Side-chain replacements in a nanobody against a PIN-domain protein

The target, a PIN-domain nucleic acid-binding protein from Thermoprotei, presents a largely helical site where nonpolar side chains lie among charged ones. A binder must cover hydrocarbon surface without stranding charges away from water or a partner. All structures and outcomes here are computational predictions, presumably reasonable but not measured.

Target sequence: MRVVVDASVVVKWAVPEPYSQEARKLRNDHLLGRVKAVAPPCLWLEVASALREYVIRGVLPNDKALTAAELLYQTEVEIEEVDPRQVLATALKHGVTTYDAAYVYLAEKHNTLLYTADEKLLKHPKARHIKDY

Starting nanobody: QVQLQESGGGLVQAGGSLRLSCAVSGSIFRVYDTDWYRQAPGKQRELVASLGYLGSKDYADSVKGRFTITRDNAKNTVYLQMNSLKPEDTAVYYCHALIEDSSGGGRIRFYWGQGTQVTVSS

A model of the two together, with the target as the first chain:
């Protein structure tokens, strides 16, 4: 079974935050082959951006943020290319940014759930808050 | 080759305690995340306890307050202290760790241990 994950979930696999237990349960199910975590190509830049914010806010030292990025990459989330024209159509349909629409598009394409901790995405019928994993 | 070896399993009466160890050996540079899983007969393998690289600890609801995960970095060993054991804790317990090995350019990979049996009699 495929599930779509965004950076708000993936970062919780390495950084202690609210709902990290639920997020790591999803990571472990992915590693066990019970689910297949899928995301658009922008995932890793968004993860890097989130880790950079933790460094700026004094949550992580530089070296630990770099190591966390490598750890997260090694989970081998399946990166699926998206057709930009279909992503645009999805963005216009749901009134979301094109970056958010890439995740929504994959969830619709695979007829599966998008797990997120981002409140903006929870409006979508296929989105679930990671706390409910 | 990197290897994980669990030890400390066995037979114990309900209410008793066991301490499981997961020792990492081989050409390693660093151990990152370490988890304990268990699998009872006829059931799927489930997460029991998790110790994140940055120190977070997580436990399954069924074991919270009874089990404690700890790490000894000098020995490259992770422990699971299991107190107030119940017959439903009977399972094979597996160590699972994200390890940076020192061979092949320092790759970071997940490894499984062989498992150790825990049997809790009523």
């Amino acid at each position: 079974m495929r599930v779509v994950v965004d950076a708000s979930v993936v970062v919780k696999w390495a950084v202690p935050e609210p709902y990290s237990q639920e997020a790591r349960k999803l990571r472990n199910d992915h590693l066990l082959g019970r689910v297949k975590a899928v995301a658009p190509p922008c995932l890793w830049l968004e993860v890097a951006s989130a880790l950079r914010e933790y460094v700026i806010r004094g949550v992580l030292p530089n070296d630990k943020a770099l190591t966390a990025a490598e750890l997260l990459y090694q989970t081998e989330v399946e990166i699926e290319e998206v057709d930009p024209r279909q992503v645009l159509a999805t963005a216009l349909k749901h009134g979301v940014t094109t970056y958010d629409a890439a995740y929504v598009y994959l969830a619709e394409k695979h007829n599966t759930l998008l797990y997120t901790a981002d409140e903006k995405l929870l409006k979508h019928p296929k989105a679930r808050h990671i706390k409910d994993y | 080759q990197v290897q994980l070896q669990e030890s400390g399993g066995g037979l114990v009466q309900a209410g008793g305690s066991l301490r499981l160890s997961c020792a990492v050996s081989g050409s390693i540079f660093r151990v990152y995340d370490t988890d304990w899983y268990r699998q009872a007969p006829g059931k799927q393998r489930e997460l029991v306890a998790s110790l994140g690289y940055l120190g977070s600890k997580d436990y399954a609801d069924s074991v919270k307050g009874r089990f404690t995960i700890t790490r000894d970095n000098a020995k490259n060993t992770v422990y699971l202290q299991m107190n107030s054991l119940k017959p439903e804790d009977t399972a094979v317990y597996y160590c699972h760790a994200l390890i940076e090995d020192s061979s092949g350019g320092g790759r970071i990979r997940f490894y499984w241990g062989q498992g150790t049996q825990v049997t809790v009699s009523s």

Nanobody residues are numbered sequentially, not by an antibody scheme. Each variant is built on and compared with the incumbent, the best design so far.

The first variant combines L54Q and D58W in the nanobody's CDR2. The starting design cannot be placed reliably on the target, so neither old residue has assignable contacts. The variant ranks lower and is dropped. Its placement is also uncertain, leaving no structural explanation.

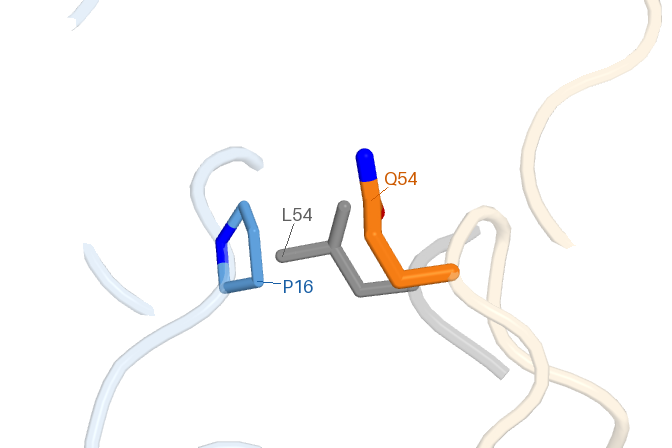
L54Q near target Pro16, with the old binder laid onto the new pose; in close-ups the old side chain is gray, the new one orange and the target's residues blue. Here and below, any dashes link polar atoms that lie close in one sampled model; the discussion ignores those that don't recur across predictions.

Y32F removes a hydroxyl from CDR1 Tyr32, whose contacts are likewise unknown. The replacement is predicted to stabilize the complex and is kept. A well-defined binding mode now emerges, with Phe32 against the target's Ala14 and Leu71. These nonpolar neighbours plausibly favor a ring with no hydroxyl to satisfy.

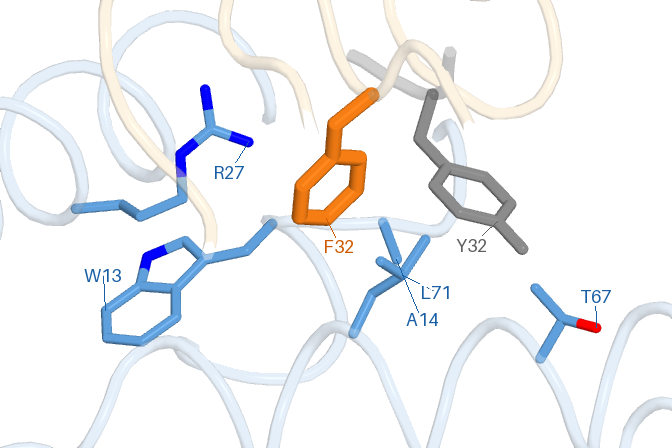
Y32F with target Trp13, Ala14, Arg27, Thr67 and Leu71.

L54F and I108Y introduce two aromatic rings. Leu54 lies against the target's Ala14, Val15, Pro16 and Lys64, while CDR3 Ile108 meets its Leu31, Gln74 and Thr75. This variant is expected to be a weaker binder and is discarded. Its position on the target becomes uncertain; either ring may be too bulky, but their effects cannot be separated.

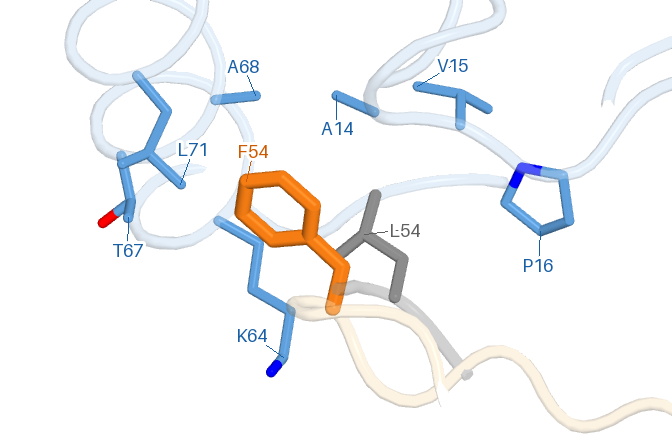
L54F among target Ala14, Val15, Pro16 and Lys64.

D58S and Y59L alter adjacent CDR2 residues. Asp58 touches the target's Gln21 and forms a salt bridge with its Arg24, whereas Tyr59 has no persistent contact. The ranking hardly moves, and the incumbent stays. Ser58 only grazes those residues, Leu59 engages nothing, and Phe32 gains contact with target Arg27. The salt bridge from position 58 appears dispensable here.

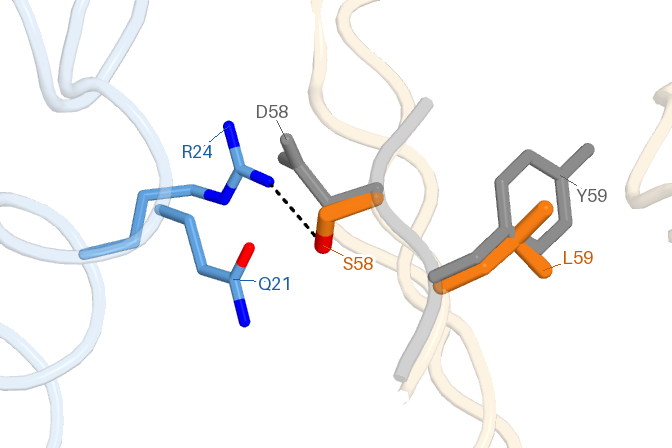
D58S and Y59L with target Gln21 and Arg24.

G52H adds a side chain at CDR2 Gly52, which has no regular contact with the target. The variant ranks higher and becomes the incumbent. His52 rests against target Arg24 and hydrogen-bonds to it, while the nanobody's Ser56 loses its own bond to that arginine. Tyr53 also gains a hydrogen bond to the target's Lys64 backbone, and Leu54 reaches its Leu60, suggesting that the whole loop seats better.

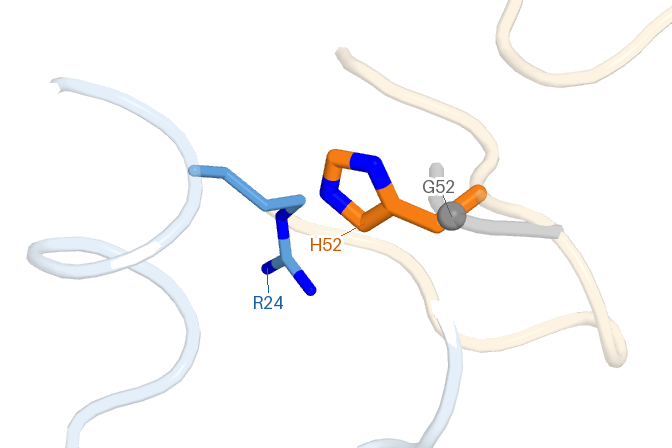
G52H beside target Arg24.

I108L shifts a branch in the side chain touching target Leu31, Gln74 and Thr75. A stronger binder is expected, so the replacement is carried forward. Leu108 retains Gln74 and Thr75 but trades Leu31 for Leu71. Since the two isomers are similarly hydrophobic, shape is the likely cause.

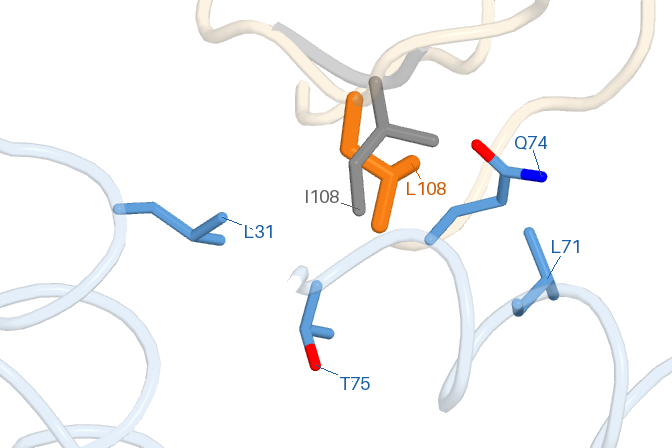
I108L with target Leu31, Leu71, Gln74 and Thr75.

D33R reverses the charge of CDR1 Asp33, which forms a salt bridge with target Arg27. It is predicted to destabilize the complex greatly and is rejected. The model can no longer place the nanobody reliably, probably because a long, positive side chain now faces an arginine where an attractive pair stood.

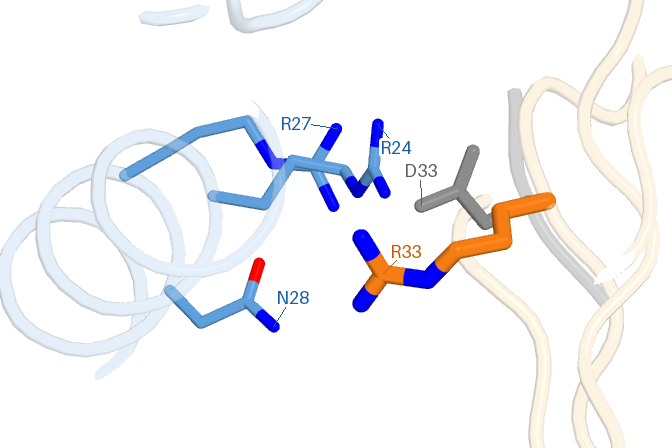
D33R near target Arg24, Arg27 and Asn28, with the variant laid onto the earlier design's pose.

L108P puts proline in place of the leucine contacting target Leu71, Gln74 and Thr75. The result ranks lower, and leucine remains. Pro108 touches only Gln74. Its short ring presumably covers too little surface, and may also constrain the loop unfavorably.

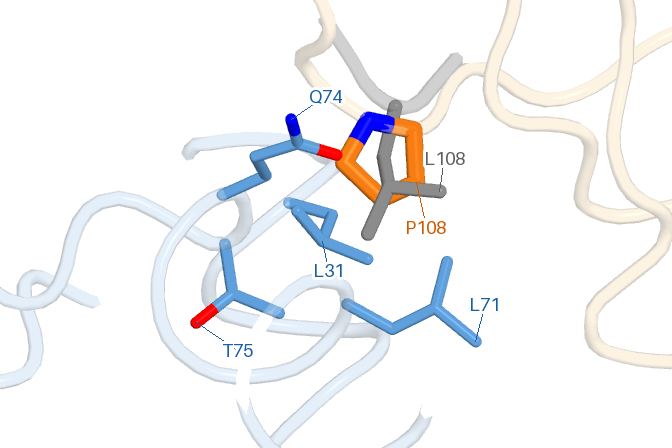
L108P with target Leu31, Leu71, Gln74 and Thr75.

F110T replaces the CDR3 ring that covers target Asn28, Leu31 and Leu32. A much weaker binder is expected, and the incumbent stands. Thr110 reaches only Leu31. Elsewhere, Phe32 loses target Trp13 and Tyr53 loses Ala68 and its bond to Lys64, while the nanobody's Asp33 and Asp35 pair with target Arg24. The binder seems to shift without its large hydrophobic anchor, and the new salt bridges do not compensate.

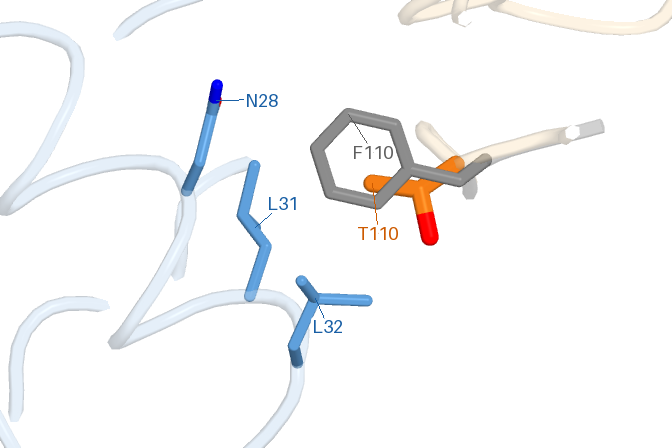
F110T with target Asn28, Leu31 and Leu32.

S56D and G104R each add a charge. CDR2 Ser56 touches target Pro16, and CDR3 Gly104 has no lasting contact. Together they are predicted to stabilize the complex, and both are kept. Asp56 retains Pro16 and takes over the Arg24 salt bridge from Asp58, while Arg104 finds no partner. Phe32 also gains target Leu72, and the nanobody's Glu100 hydrogen-bonds to target Gln74. The relocated salt bridge is a plausible cause, though this pair does not isolate it.

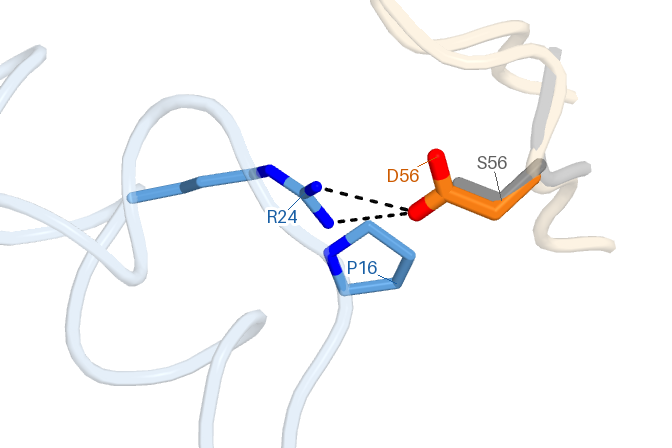
S56D with target Pro16 and Arg24.

K57T shortens CDR2 Lys57, which does not consistently touch the target. The variant ranks about level with the incumbent and is not adopted. Thr57 is equally uninvolved, consistent with a position outside the interface.

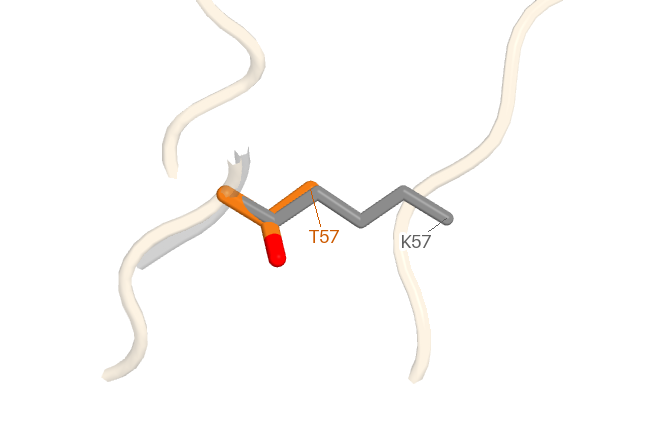
K57T, with no target residue close enough to be drawn.

Y53L and E100L introduce two leucines. Tyr53 hydrogen-bonds to the target's Lys64 backbone and lies along Thr67, Ala68 and Leu71; CDR3 Glu100 touches and hydrogen-bonds to its Gln74. The pair ranks higher and enters the incumbent. Leu53 contacts Ala68 and Leu71, and Leu100 contacts Leu71 and Gln74. The nanobody's Arg30 also reaches Leu71 as Leu108 leaves it, and Phe32 exchanges target Leu72 for Arg27. Nonpolar coverage around Leu71 may outweigh the lost hydrogen bonds, although neither replacement can be credited alone.

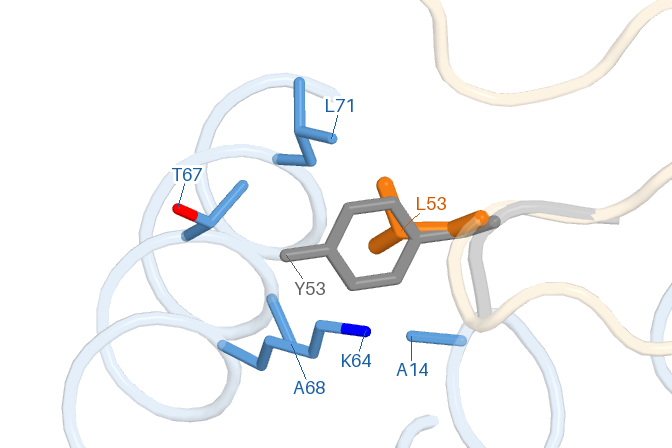
Y53L with target Ala14, Lys64, Thr67, Ala68 and Leu71.

D56T neutralizes the aspartate that touches target Pro16 and pairs with Arg24. The prediction is a less stable complex, so aspartate stays. Thr56 keeps only Pro16, Asp58 resumes the salt bridge, and Phe32 loses target Arg27. This suggests that Arg24 is better served from position 56 than from 58.

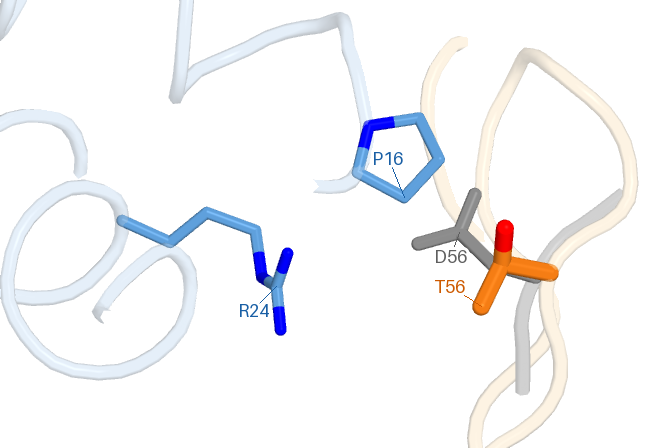
D56T with target Pro16 and Arg24.

S102A removes a hydroxyl from CDR3 Ser102, which has no stable target contact. Predicted binding is essentially unchanged, and serine is retained. Ala102 makes no steady contact either, so the hydroxyl probably matters little.

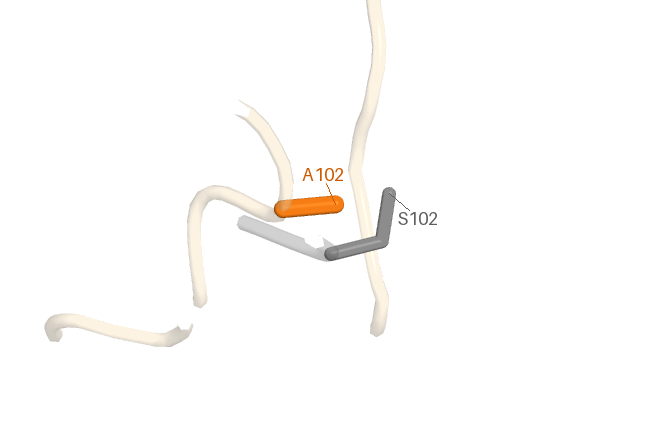
S102A, with no target residue close enough to be drawn.

F29M exchanges the CDR1 ring resting on target Glu70 for a flexible chain. The ranking is much the same, leaving the incumbent in place. Met29 loses that contact, which therefore seems to contribute little.

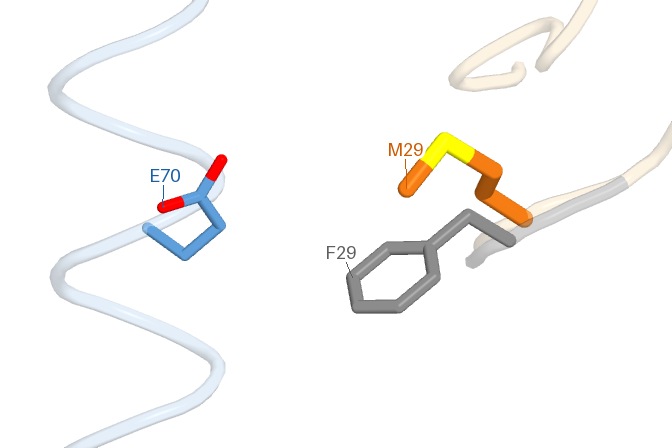
F29M near target Glu70.

L108T places a small polar residue where leucine now touches target Gln74 and Thr75. It is predicted to destabilize the complex and is set aside. Thr108 keeps both contacts and hydrogen-bonds to the backbone of target Leu71, while its own backbone bonds to that of Gln74. Neighbouring contacts rearrange, with Arg30 leaving target Leu71 and Phe32 leaving Arg27. The new bonds may not repay the cost of shedding water and losing leucine's nonpolar surface.

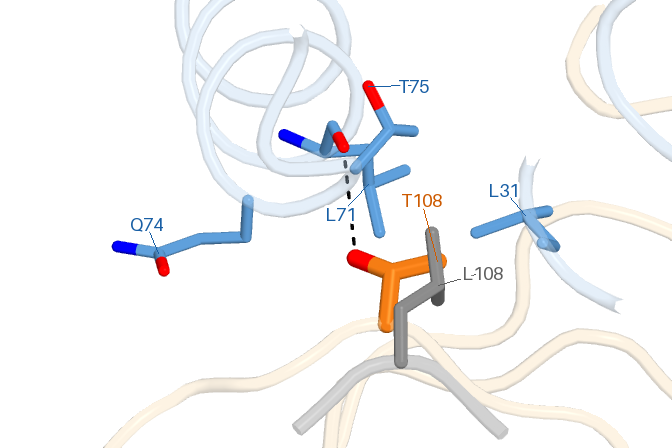
L108T with target Leu31, Leu71, Gln74 and Thr75.

D56W and F110M alter both sides of the interface. Asp56 contacts target Pro16 and Arg24, and Phe110 covers Asn28, Leu31 and Leu32. The variant ranks far lower and is abandoned. Trp56 spreads over the target's Ala14, Val15 and Pro16 without a salt bridge, while Leu54 loses Pro16 and Leu53 slips from Ala68 to Thr67. Met110 keeps all three of phenylalanine's partners. Lost charge pairing and crowding of CDR2 could explain the drop, but a poorer fit of methionine cannot be excluded.

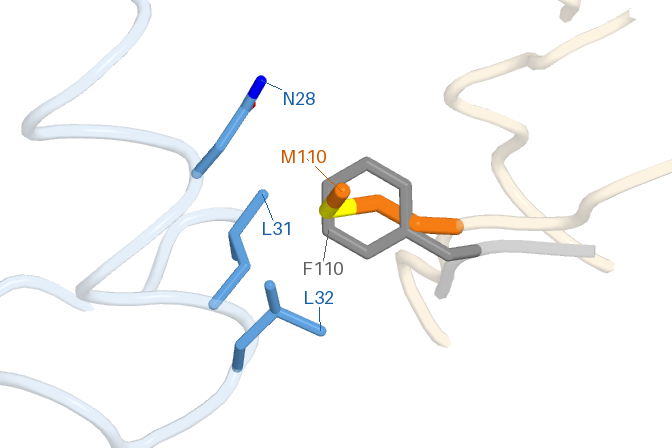
F110M with target Asn28, Leu31 and Leu32.

L98V shortens CDR3 Leu98, which sits against target Arg27 and Leu31. The complex is predicted to be strongly destabilized, and leucine is preserved. Val98 scarcely reaches either residue, so losing a single carbon probably opens a gap in the interface.

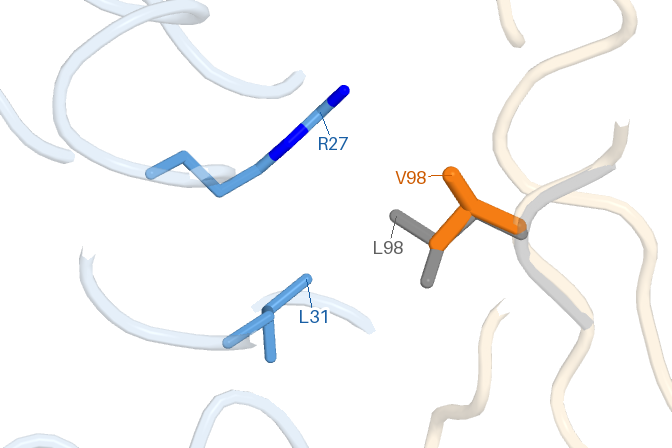
L98V with target Arg27 and Leu31.

The best design overall carries Y32F, G52H, Y53L, S56D, E100L, G104R and I108L. It ranks far higher than the start, and its interface is modelled with confidence.

Final nanobody: QVQLQESGGGLVQAGGSLRLSCAVSGSIFRVFDTDWYRQAPGKQRELVASLHLLGDKDYADSVKGRFTITRDNAKNTVYLQMNSLKPEDTAVYYCHALILDSSRGGRLRFYWGQGTQVTVSS

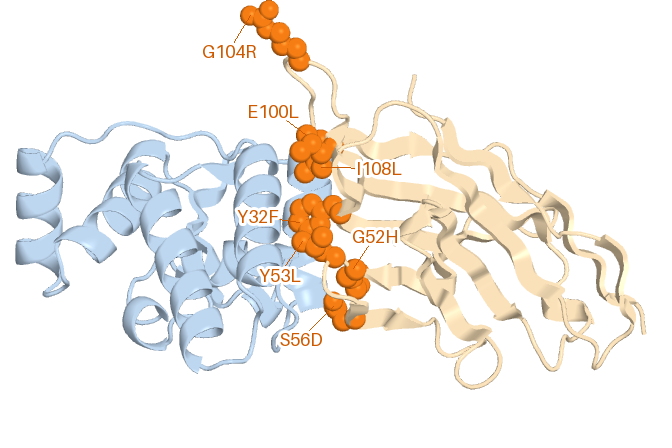
The whole final complex, with the target pale blue, the binder pale orange and side chains that differ from the start as orange spheres.

The predictions favor a binder that covers this target's nonpolar patches with closely fitting side chains. Phe32 suits the surface formed by target Trp13, Ala14, Arg27 and Leu71, while Phe110 and Leu98 provide the bulk and reach to cover target Leu31 and its neighbours. Leucine is preferred at 108, against target Gln74 and Thr75. Leucines at 53 and 100, supported only as a pair, flank target Leu71, and Leu54 lies against the target's Val15 and Pro16.

The target's arginines call for acidic or hydrogen-bonding partners: Asp33 for Arg27, and His52 and Asp56 for Arg24. The nanobody's Arg107 also pairs with target Glu76, though its importance is untested, and positions 29, 57, 58, 59 and 102 tolerate some change. The predictions argue against positive charge at 33, loss of the acid at 56, smaller side chains at 98, 108 or 110, and giving up nonpolar fit merely to add hydrogen bonds.